# Antibody changes against a DUF4258 domain-containing protein

The target is a DUF4258 domain-containing protein from the Parcubacteria group: MRIYYTKHAKERMTLRKITEAMLKASLIDPDEIAYGYFGRSIVFKKFIQGVIKVVFIKEKNKQIIISVIWHSRNKKL

The starting antibody Fv, numbered sequentially along each chain: VH: DVQLQESGPGLVKPSQSLSLTCSVTGYSITNEAYWNWIRQFPGNKLEWMGYIDDDGDINYNPSLKNRVSITRDTSKNQFFLKLNSVTAEDTARYYCTRAKLFDVYWGQGTLVTVSA VL: DIVMTQSQKFMSTSVGDRVSITCKASQNINGFLAWYQQKPGQSPKLLIYSATARATGVPDRFTGSGSGTDFTLTINNMKSEDLADYFCQQSYSTTMTFGAGTKLELK

Folding the sequences together gives this model.
Amino acid sequence: MRIYYTKHAKERMTLRKITEAMLKASLIDPDEIAYGYFGRSIVFKKFIQGVIKVVFIKEKNKQIIISVIWHSRNKKL
Amino acid sequence: DVQLQESGPGLVKPSQSLSLTCSVTGYSITNEAYWNWIRQFPGNKLEWMGYIDDDGDINYNPSLKNRVSITRDTSKNQFFLKLNSVTAEDTARYYCTRAKLFDVYWGQGTLVTVSA
Amino acid sequence: DIVMTQSQKFMSTSVGDRVSITCKASQNINGFLAWYQQKPGQSPKLLIYSATARATGVPDRFTGSGSGTDFTLTINNMKSEDLADYFCQQSYSTTMTFGAGTKLELK
Repeated sequence: MRIYYTKHAKERMTLRKITEAMLKASLIDPDEIAYGYFGRSIVFKKFIQGVIKVVFIKEKNKQIIISVIWHSRNKKL
Repeated sequence: DVQLQESGPGLVKPSQSLSLTCSVTGYSITNEAYWNWIRQFPGNKLEWMGYIDDDGDINYNPSLKNRVSITRDTSKNQFFLKLNSVTAEDTARYYCTRAKLFDVYWGQGTLVTVSA
Repeated sequence: DIVMTQSQKFMSTSVGDRVSITCKASQNINGFLAWYQQKPGQSPKLLIYSATARATGVPDRFTGSGSGTDFTLTINNMKSEDLADYFCQQSYSTTMTFGAGTKLELK
């Protein structure tokens, strides 16, 4: 399964300090799975820093990353 | 609180264009969401017409055969529907919505009648 | 387009009943299924997203089940305020489509 990034997703990961390792861990072993809109799958993964939300389209042999954000951050706690 | 309000003419003649405005308060249309137009026909059938998202990307229902356009004005926090070449079959209650995973806000809807 | 079929247009029920409303998709939509409630004179309200998850503020007597093509909305201990039209909606394709609706009525 190959991972592709939209330009906006890649830029936003850099700005939000979300690494590719965090993204891959979220896709491989999510804590929650949801089904969004227009075929966009959603996963949530807990990290020490907070919870990451990944929005992606799953196709036959690839995953297209649409958005990666902090759903919550540990500095709130 | 997020509120959506549809506005526009309630009566449109066949072959003309239907133009509607969705005015949004309590949430910026540039914040993460899908901004949709959905209509409900007599008999309660619902049809999704299209969206404009927070980035300004657009997606239309292909069944509308390129008659539909959706635009926005971020300075007024509004988005718009234009439907060309209307017929009596376009008579419906037109809703605008803000869609996110956990919630969907609907306007009250505005009735548009297409009649000679 | 993905056709969403709600085979029952009307269902007669009584307060306290367990009611099940079905929805069938014309192709596999995984869990990309929502349920909406619409009371007379009101806009639709989201009840269930992702086939099984309750939206914010929705009572736990509403449950969604199913995946793939066959989906069910169950109302346990039906209340008079639950009399409404219920629509399923798929969000799998780039064109969202709705079922034709099921109206719950009192016997």

Every structure and every shift in binding described here is a computed prediction, not a measurement.

## CDR-H3 and the surrounding loops

What does heavy Leu101Asp do in CDR-H3?

Prediction: Computed binding is essentially unchanged, so the starting design remains the incumbent, the best so far. Leucine rests against target Ala34, Ile42 and Phe44, whereas aspartate forms a salt bridge with target Lys53. Greasy contact seems to be traded evenly for charge pairing.

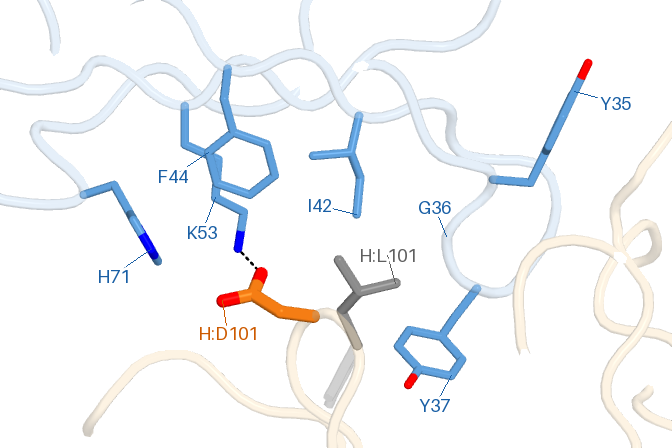
Heavy Leu101Asp near target Ile42, Phe44 and Lys53, with the old side chain gray, the new orange and the target blue. Here and below, any dashes link polar atoms that lie close in one sampled model; a bond that most other predictions lack is treated as absent in the text.

How does heavy Glu32Met/Val104Ala with light Met96Trp fare?

Prediction: Computed binding goes down sharply, and the design is dropped. No reliable pose emerges. Methionine cannot keep heavy Glu32's salt bridge to target Lys53, and tryptophan may crowd target Tyr37 and Phe38, where light Met96 sat.

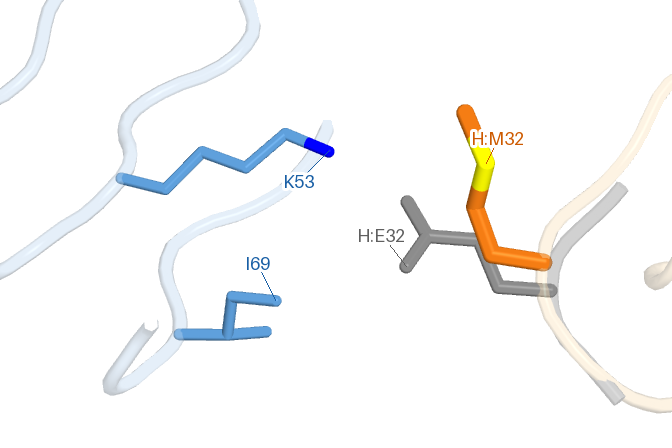
Heavy Glu32Met near target Lys53 and Ile69, overlaid on the incumbent's pose.

What about heavy Asp55Ser with light Ser50Tyr/Tyr92Phe?

Prediction: Predicted affinity is far lower, and the incumbent stays. With no dependable pose, the cause is uncertain. Heavy Asp55 had no steady contact, but light Ser50 in CDR-L2 hydrogen-bonded to the backbone of target Tyr35, a close approach that may not suit a ring.

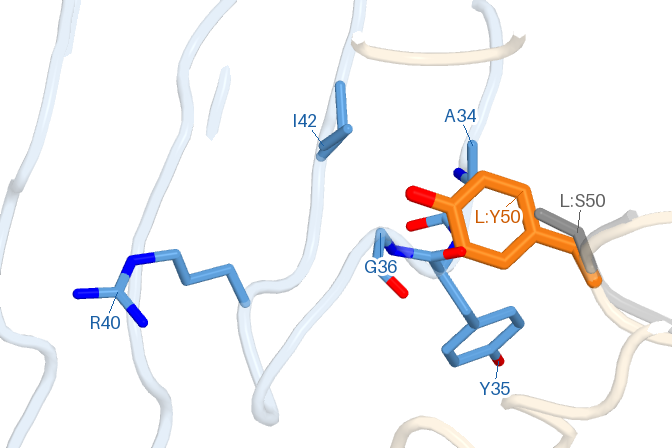
Light Ser50Tyr near target Tyr35 and Gly36, overlaid on the incumbent's pose.

## The light-chain loops and their heavy-chain neighbours

What happens with light Gly31Arg in CDR-L1?

Prediction: The change is predicted to boost binding, making this the incumbent. Glycine only grazed target Tyr35. Arginine lies against it, as light Asn30 now does too. A long, flat-tipped side chain plausibly suits that aromatic ring.

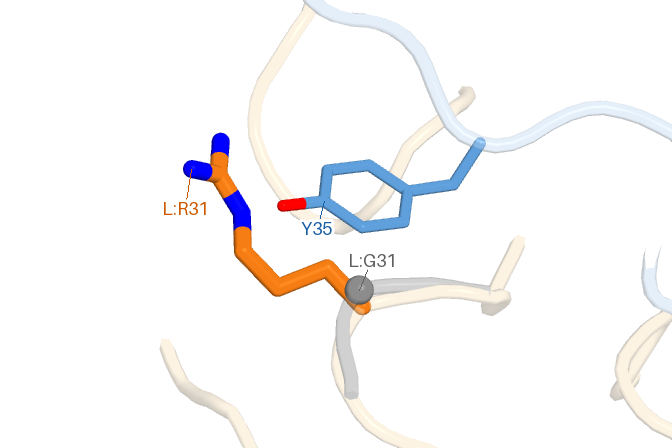
Light Gly31Arg beside target Tyr35.

What follows from heavy Ala99Leu with light Tyr92His/Ser93Gly?

Prediction: Computed binding goes down, and the changes are discarded. Light Gly93 adds a backbone hydrogen bond to target Gly39. However, heavy Tyr34 and light Met96 lose contact with target Tyr37, perhaps displaced by the larger heavy Leu99.

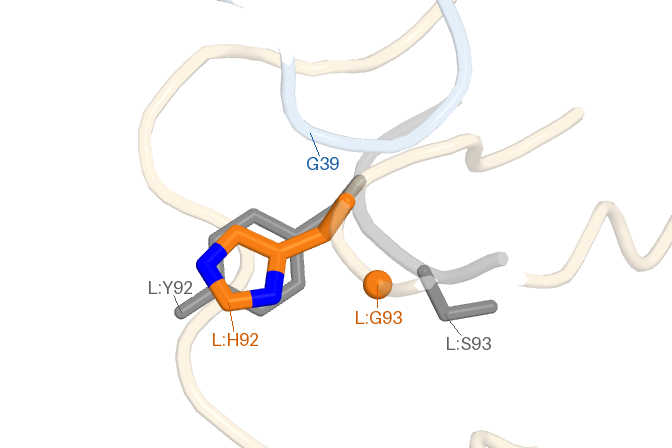
Light Tyr92His/Ser93Gly beside target Gly39.

How does heavy Leu101Asp/Val104Pro with light Met96Leu compare?

Prediction: Predicted affinity holds level, so the incumbent stands. Heavy Asp101 again swaps hydrophobic contacts for the salt bridge to target Lys53. Light Leu96 keeps target Phe38 but loses Tyr37, which heavy position 104 only brushes before and after.

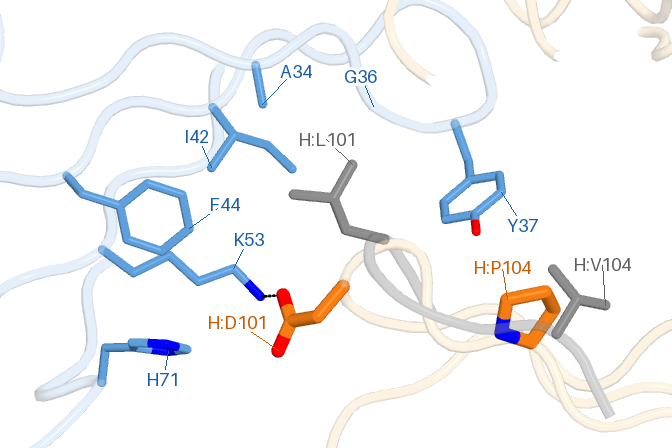
Heavy Leu101Asp/Val104Pro near target Tyr37, Ile42 and Lys53.

## The aromatic positions of CDR-L1 and CDR-H1

What does light Phe32Gly do?

Prediction: It is predicted to diminish binding greatly and is rejected. The phenylalanine covered target Tyr35, Gly36, Gly39 and Arg40, and without it no credible pose appears. Target glycines leave backbone exposed, which probably favors a broad, flat partner.

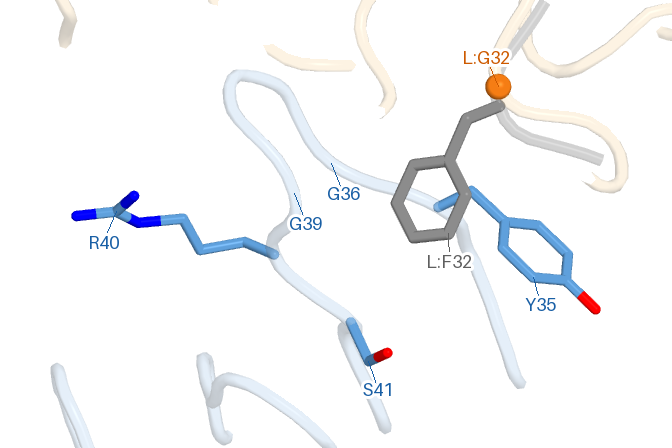
Light Phe32Gly near target Tyr35, Gly36, Gly39 and Arg40.

And heavy Tyr34Trp?

Prediction: Computed binding drops steeply, leaving the incumbent in place. The tyrosine touched target Tyr37 and Phe38 and hydrogen-bonded to Arg40. Tryptophan yields no trustworthy pose. It lacks the hydroxyl, and its larger ring may fit poorly among these particular neighbours.

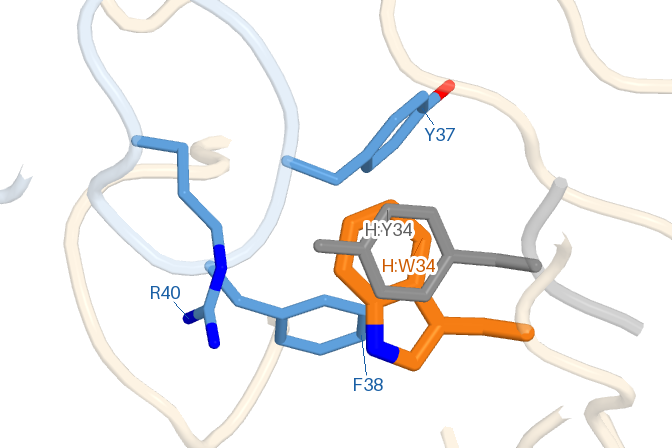
Heavy Tyr34Trp near target Tyr37, Phe38 and Arg40.

What comes of heavy Ala99Leu with light Arg31Gly/Phe32Tyr?

Prediction: Predicted affinity is lower, and the design is set aside. Light Tyr32 keeps the ring's contacts and adds a hydrogen bond to the backbone of target Arg40. But light position 31 gives up its hold on target Tyr35, and heavy Tyr34 and light Met96 again lose target Tyr37.

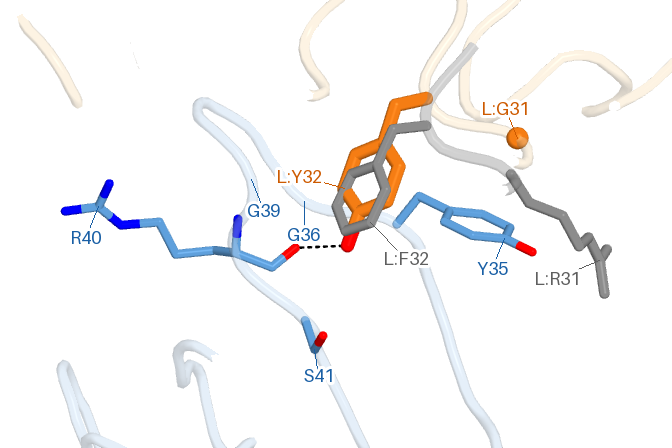
Light Phe32Tyr/Arg31Gly near target Tyr35, Gly39 and Arg40.

What about heavy Tyr34Asp/Leu101Arg with light Phe32Tyr?

Prediction: The combination is predicted to diminish binding severely and is not kept. The antibody docks differently, with heavy Arg101 on target Tyr35 and light Tyr32 on target Ile57. Heavy Asp34 scarcely reaches target Tyr37, suggesting that the lost ring helped anchor the original pose.

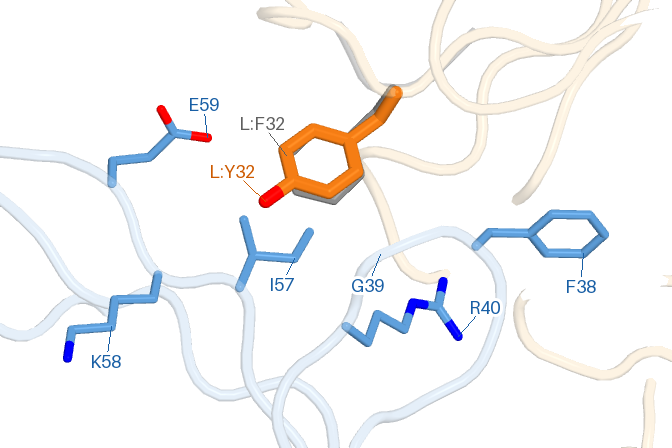
Light Phe32Tyr with target Arg40 and Ile57, the incumbent overlaid on this design's pose.

## CDR-H3, CDR-L3 and nearby positions

How does heavy Lys100Val with light Ser91Asn/Ser93Tyr fare?

Prediction: Computed binding goes down, so the incumbent remains. Heavy Val100 keeps the backbone bond to target Tyr37, and light Tyr93 adds little contact. Light position 91 loses its hydrogen bond to the backbone of target Gly36, which may depend on serine's short reach.

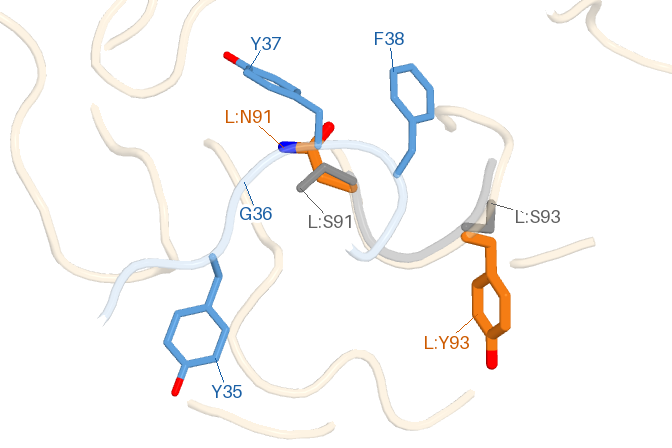
Light Ser91Asn/Ser93Tyr near target Gly36, Tyr37 and Phe38.

What happens with heavy Leu101Asp/Phe102Val and light Tyr92His?

Prediction: Predicted affinity is higher, and all three changes join the incumbent. Heavy Asp101 pairs with target Lys53 while also touching Ile42. Heavy Val102 gives up phenylalanine's contact with target Phe44, and light His92 keeps the backbone bond to target Gly39. The smaller valine may help aspartate settle, though no design isolates that effect.

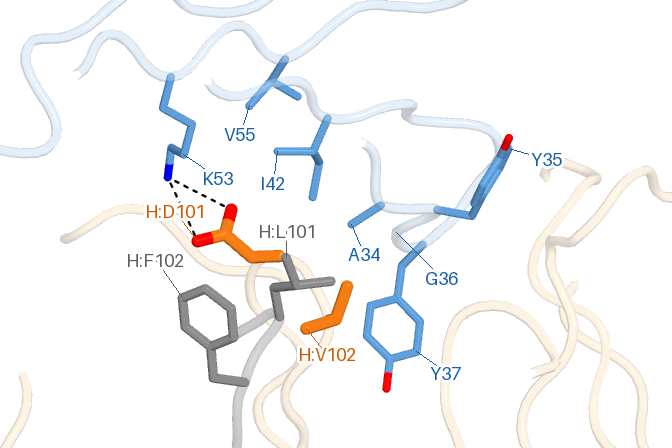
Heavy Leu101Asp/Phe102Val near target Ala34, Ile42 and Lys53.

What does heavy Val102Asn with light Arg31Tyr/Ser50Thr do?

Prediction: Computed binding falls a long way, and the design is abandoned. No convincing pose is found. All three positions bordered target Tyr35, so added bulk or polarity could be upsetting that patch, but the changes cannot be judged separately.

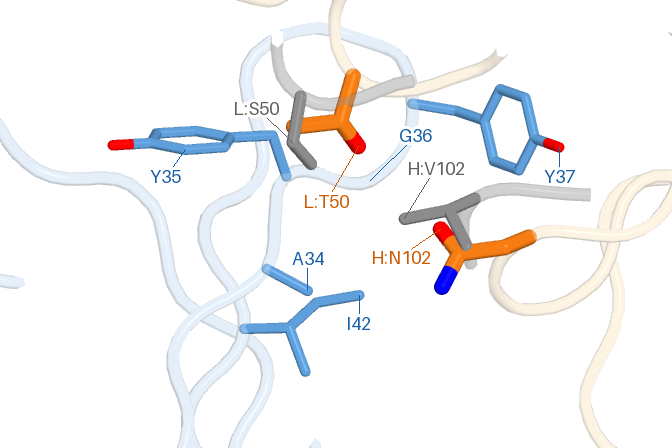
Heavy Val102Asn and light Ser50Thr near target Ala34, Tyr35 and Gly36.

What comes of heavy Tyr34Trp/Ala99Leu with light Met96Leu?

Prediction: Together they are predicted to boost binding and are carried forward. Heavy Trp34 lies against target Tyr37, Phe38 and Arg40, heavy Leu99 reaches both target rings, and light Leu96 keeps Phe38. This apparently outweighs losing the hydrogen bond to target Arg40 and heavy Glu32's salt bridge. Tryptophan alone fared badly in an earlier incumbent, so its fit seems to depend on its neighbours.

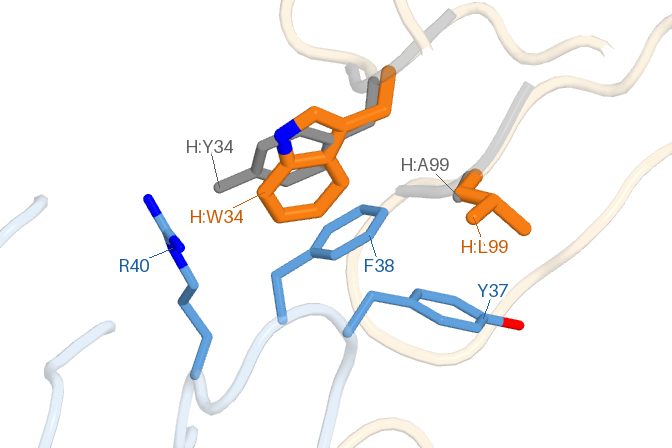
Heavy Tyr34Trp/Ala99Leu near target Tyr37, Phe38 and Arg40.

How does heavy Leu99Val/Asp101Gln with light Gln89Trp compare?

Prediction: Predicted affinity is much lower, and the incumbent holds. Neutral heavy Gln101 loses the salt bridge to target Lys53, and the shorter heavy Val99 misses target Phe38. Target Tyr37 gains light Trp89 as a partner but loses heavy Trp34 and its backbone bond with heavy Asp103.

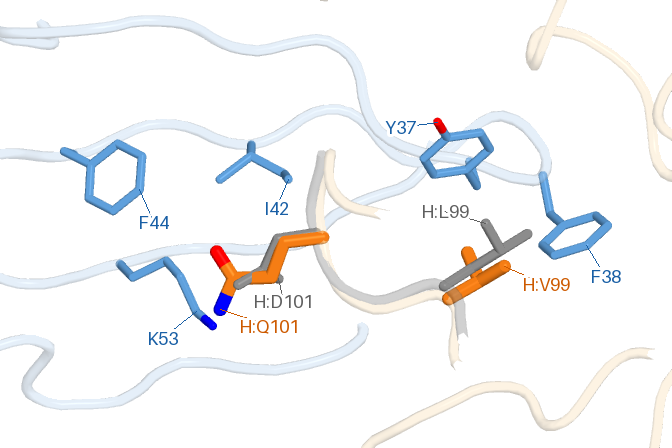
Heavy Asp101Gln/Leu99Val near target Tyr37, Phe38 and Lys53.

And heavy Leu99Val with light Phe32Leu/His92Asn?

Prediction: Computed binding goes down heavily, and nothing is retained. Heavy Val99 again misses target Phe38. Light Leu32 covers less than the flat ring did, losing target Gly36 and Arg40. Light Asn92 preserves the backbone bond to target Gly39.

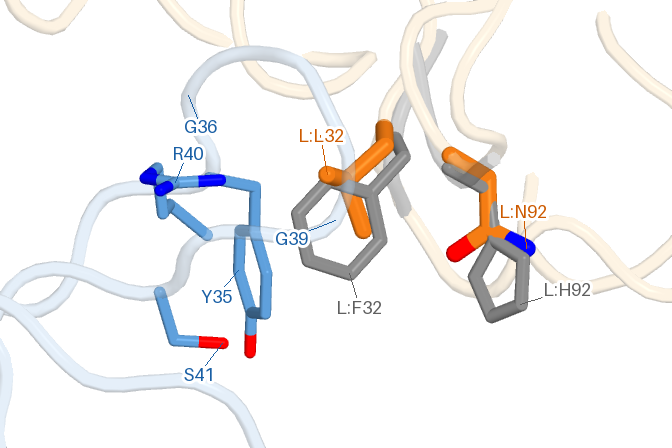
Light Phe32Leu/His92Asn near target Gly36, Gly39 and Arg40.

What about heavy Leu99Ile/Val102Phe with light Ser93Gly?

Prediction: These changes are predicted to diminish binding, so the incumbent stays. Heavy Phe102 meets target Ala34 and Phe44, and heavy Glu32 regains its salt bridge. Yet heavy Ile99, like valine, misses target Phe38, while heavy Trp34 and Asp103 again lose target Tyr37. Branching near the backbone may suit position 99 poorly.

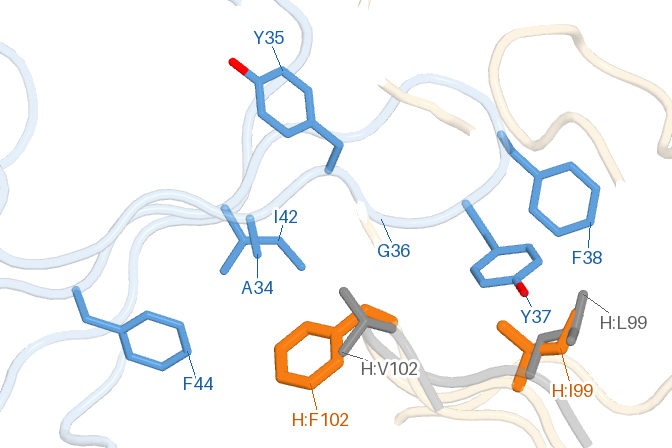
Heavy Val102Phe/Leu99Ile near target Ala34, Tyr37, Phe38 and Phe44.

## The interface as a whole

The best design carries heavy Tyr34Trp/Ala99Leu/Leu101Asp/Phe102Val and light Gly31Arg/Tyr92His/Met96Leu. Its modelled interface is confident, and its predicted affinity is far higher than at the start.

Its sequence: VH: DVQLQESGPGLVKPSQSLSLTCSVTGYSITNEAWWNWIRQFPGNKLEWMGYIDDDGDINYNPSLKNRVSITRDTSKNQFFLKLNSVTAEDTARYYCTRLKDVDVYWGQGTLVTVSA VL: DIVMTQSQKFMSTSVGDRVSITCKASQNINRFLAWYQQKPGQSPKLLIYSATARATGVPDRFTGSGSGTDFTLTINNMKSEDLADYFCQQSHSTTLTFGAGTKLELK

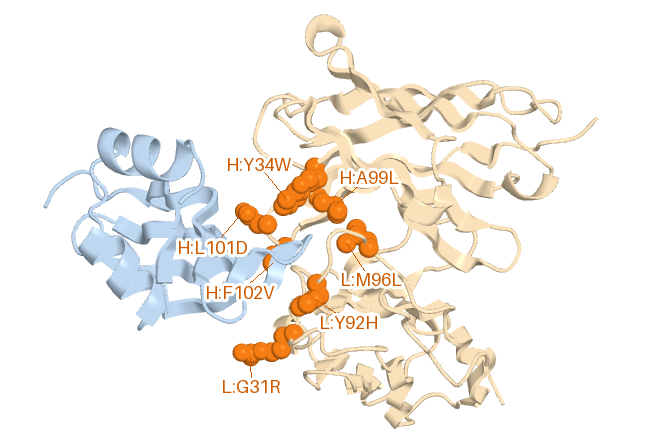
The final complex, with the target pale blue, the antibody pale orange and side chains that differ from the start as orange spheres.

The predictions favor a binder that wraps the target's strand and loop from Tyr35 to Arg40. Target Tyr37 and Phe38 want aromatic and aliphatic partners fitted as a set: heavy Trp34 and Leu99, with heavy Trp48, heavy Tyr51 and light Leu96 also on Phe38. A flat ring at light 32 covers the target's glycines, and light Arg31 lies on target Tyr35. Small serines at light 50 and 91, with the main chain of light 91 and 92, bond to the target's backbone. Aspartate at heavy 101, in the company of heavy Val102, pairs with target Lys53.

The predictions disfavor removing the ring at light 32 and introducing heavy Trp34 alone. Designs that enlarge either serine, or put valine or isoleucine at heavy 99, also lose predicted affinity, though always alongside other changes.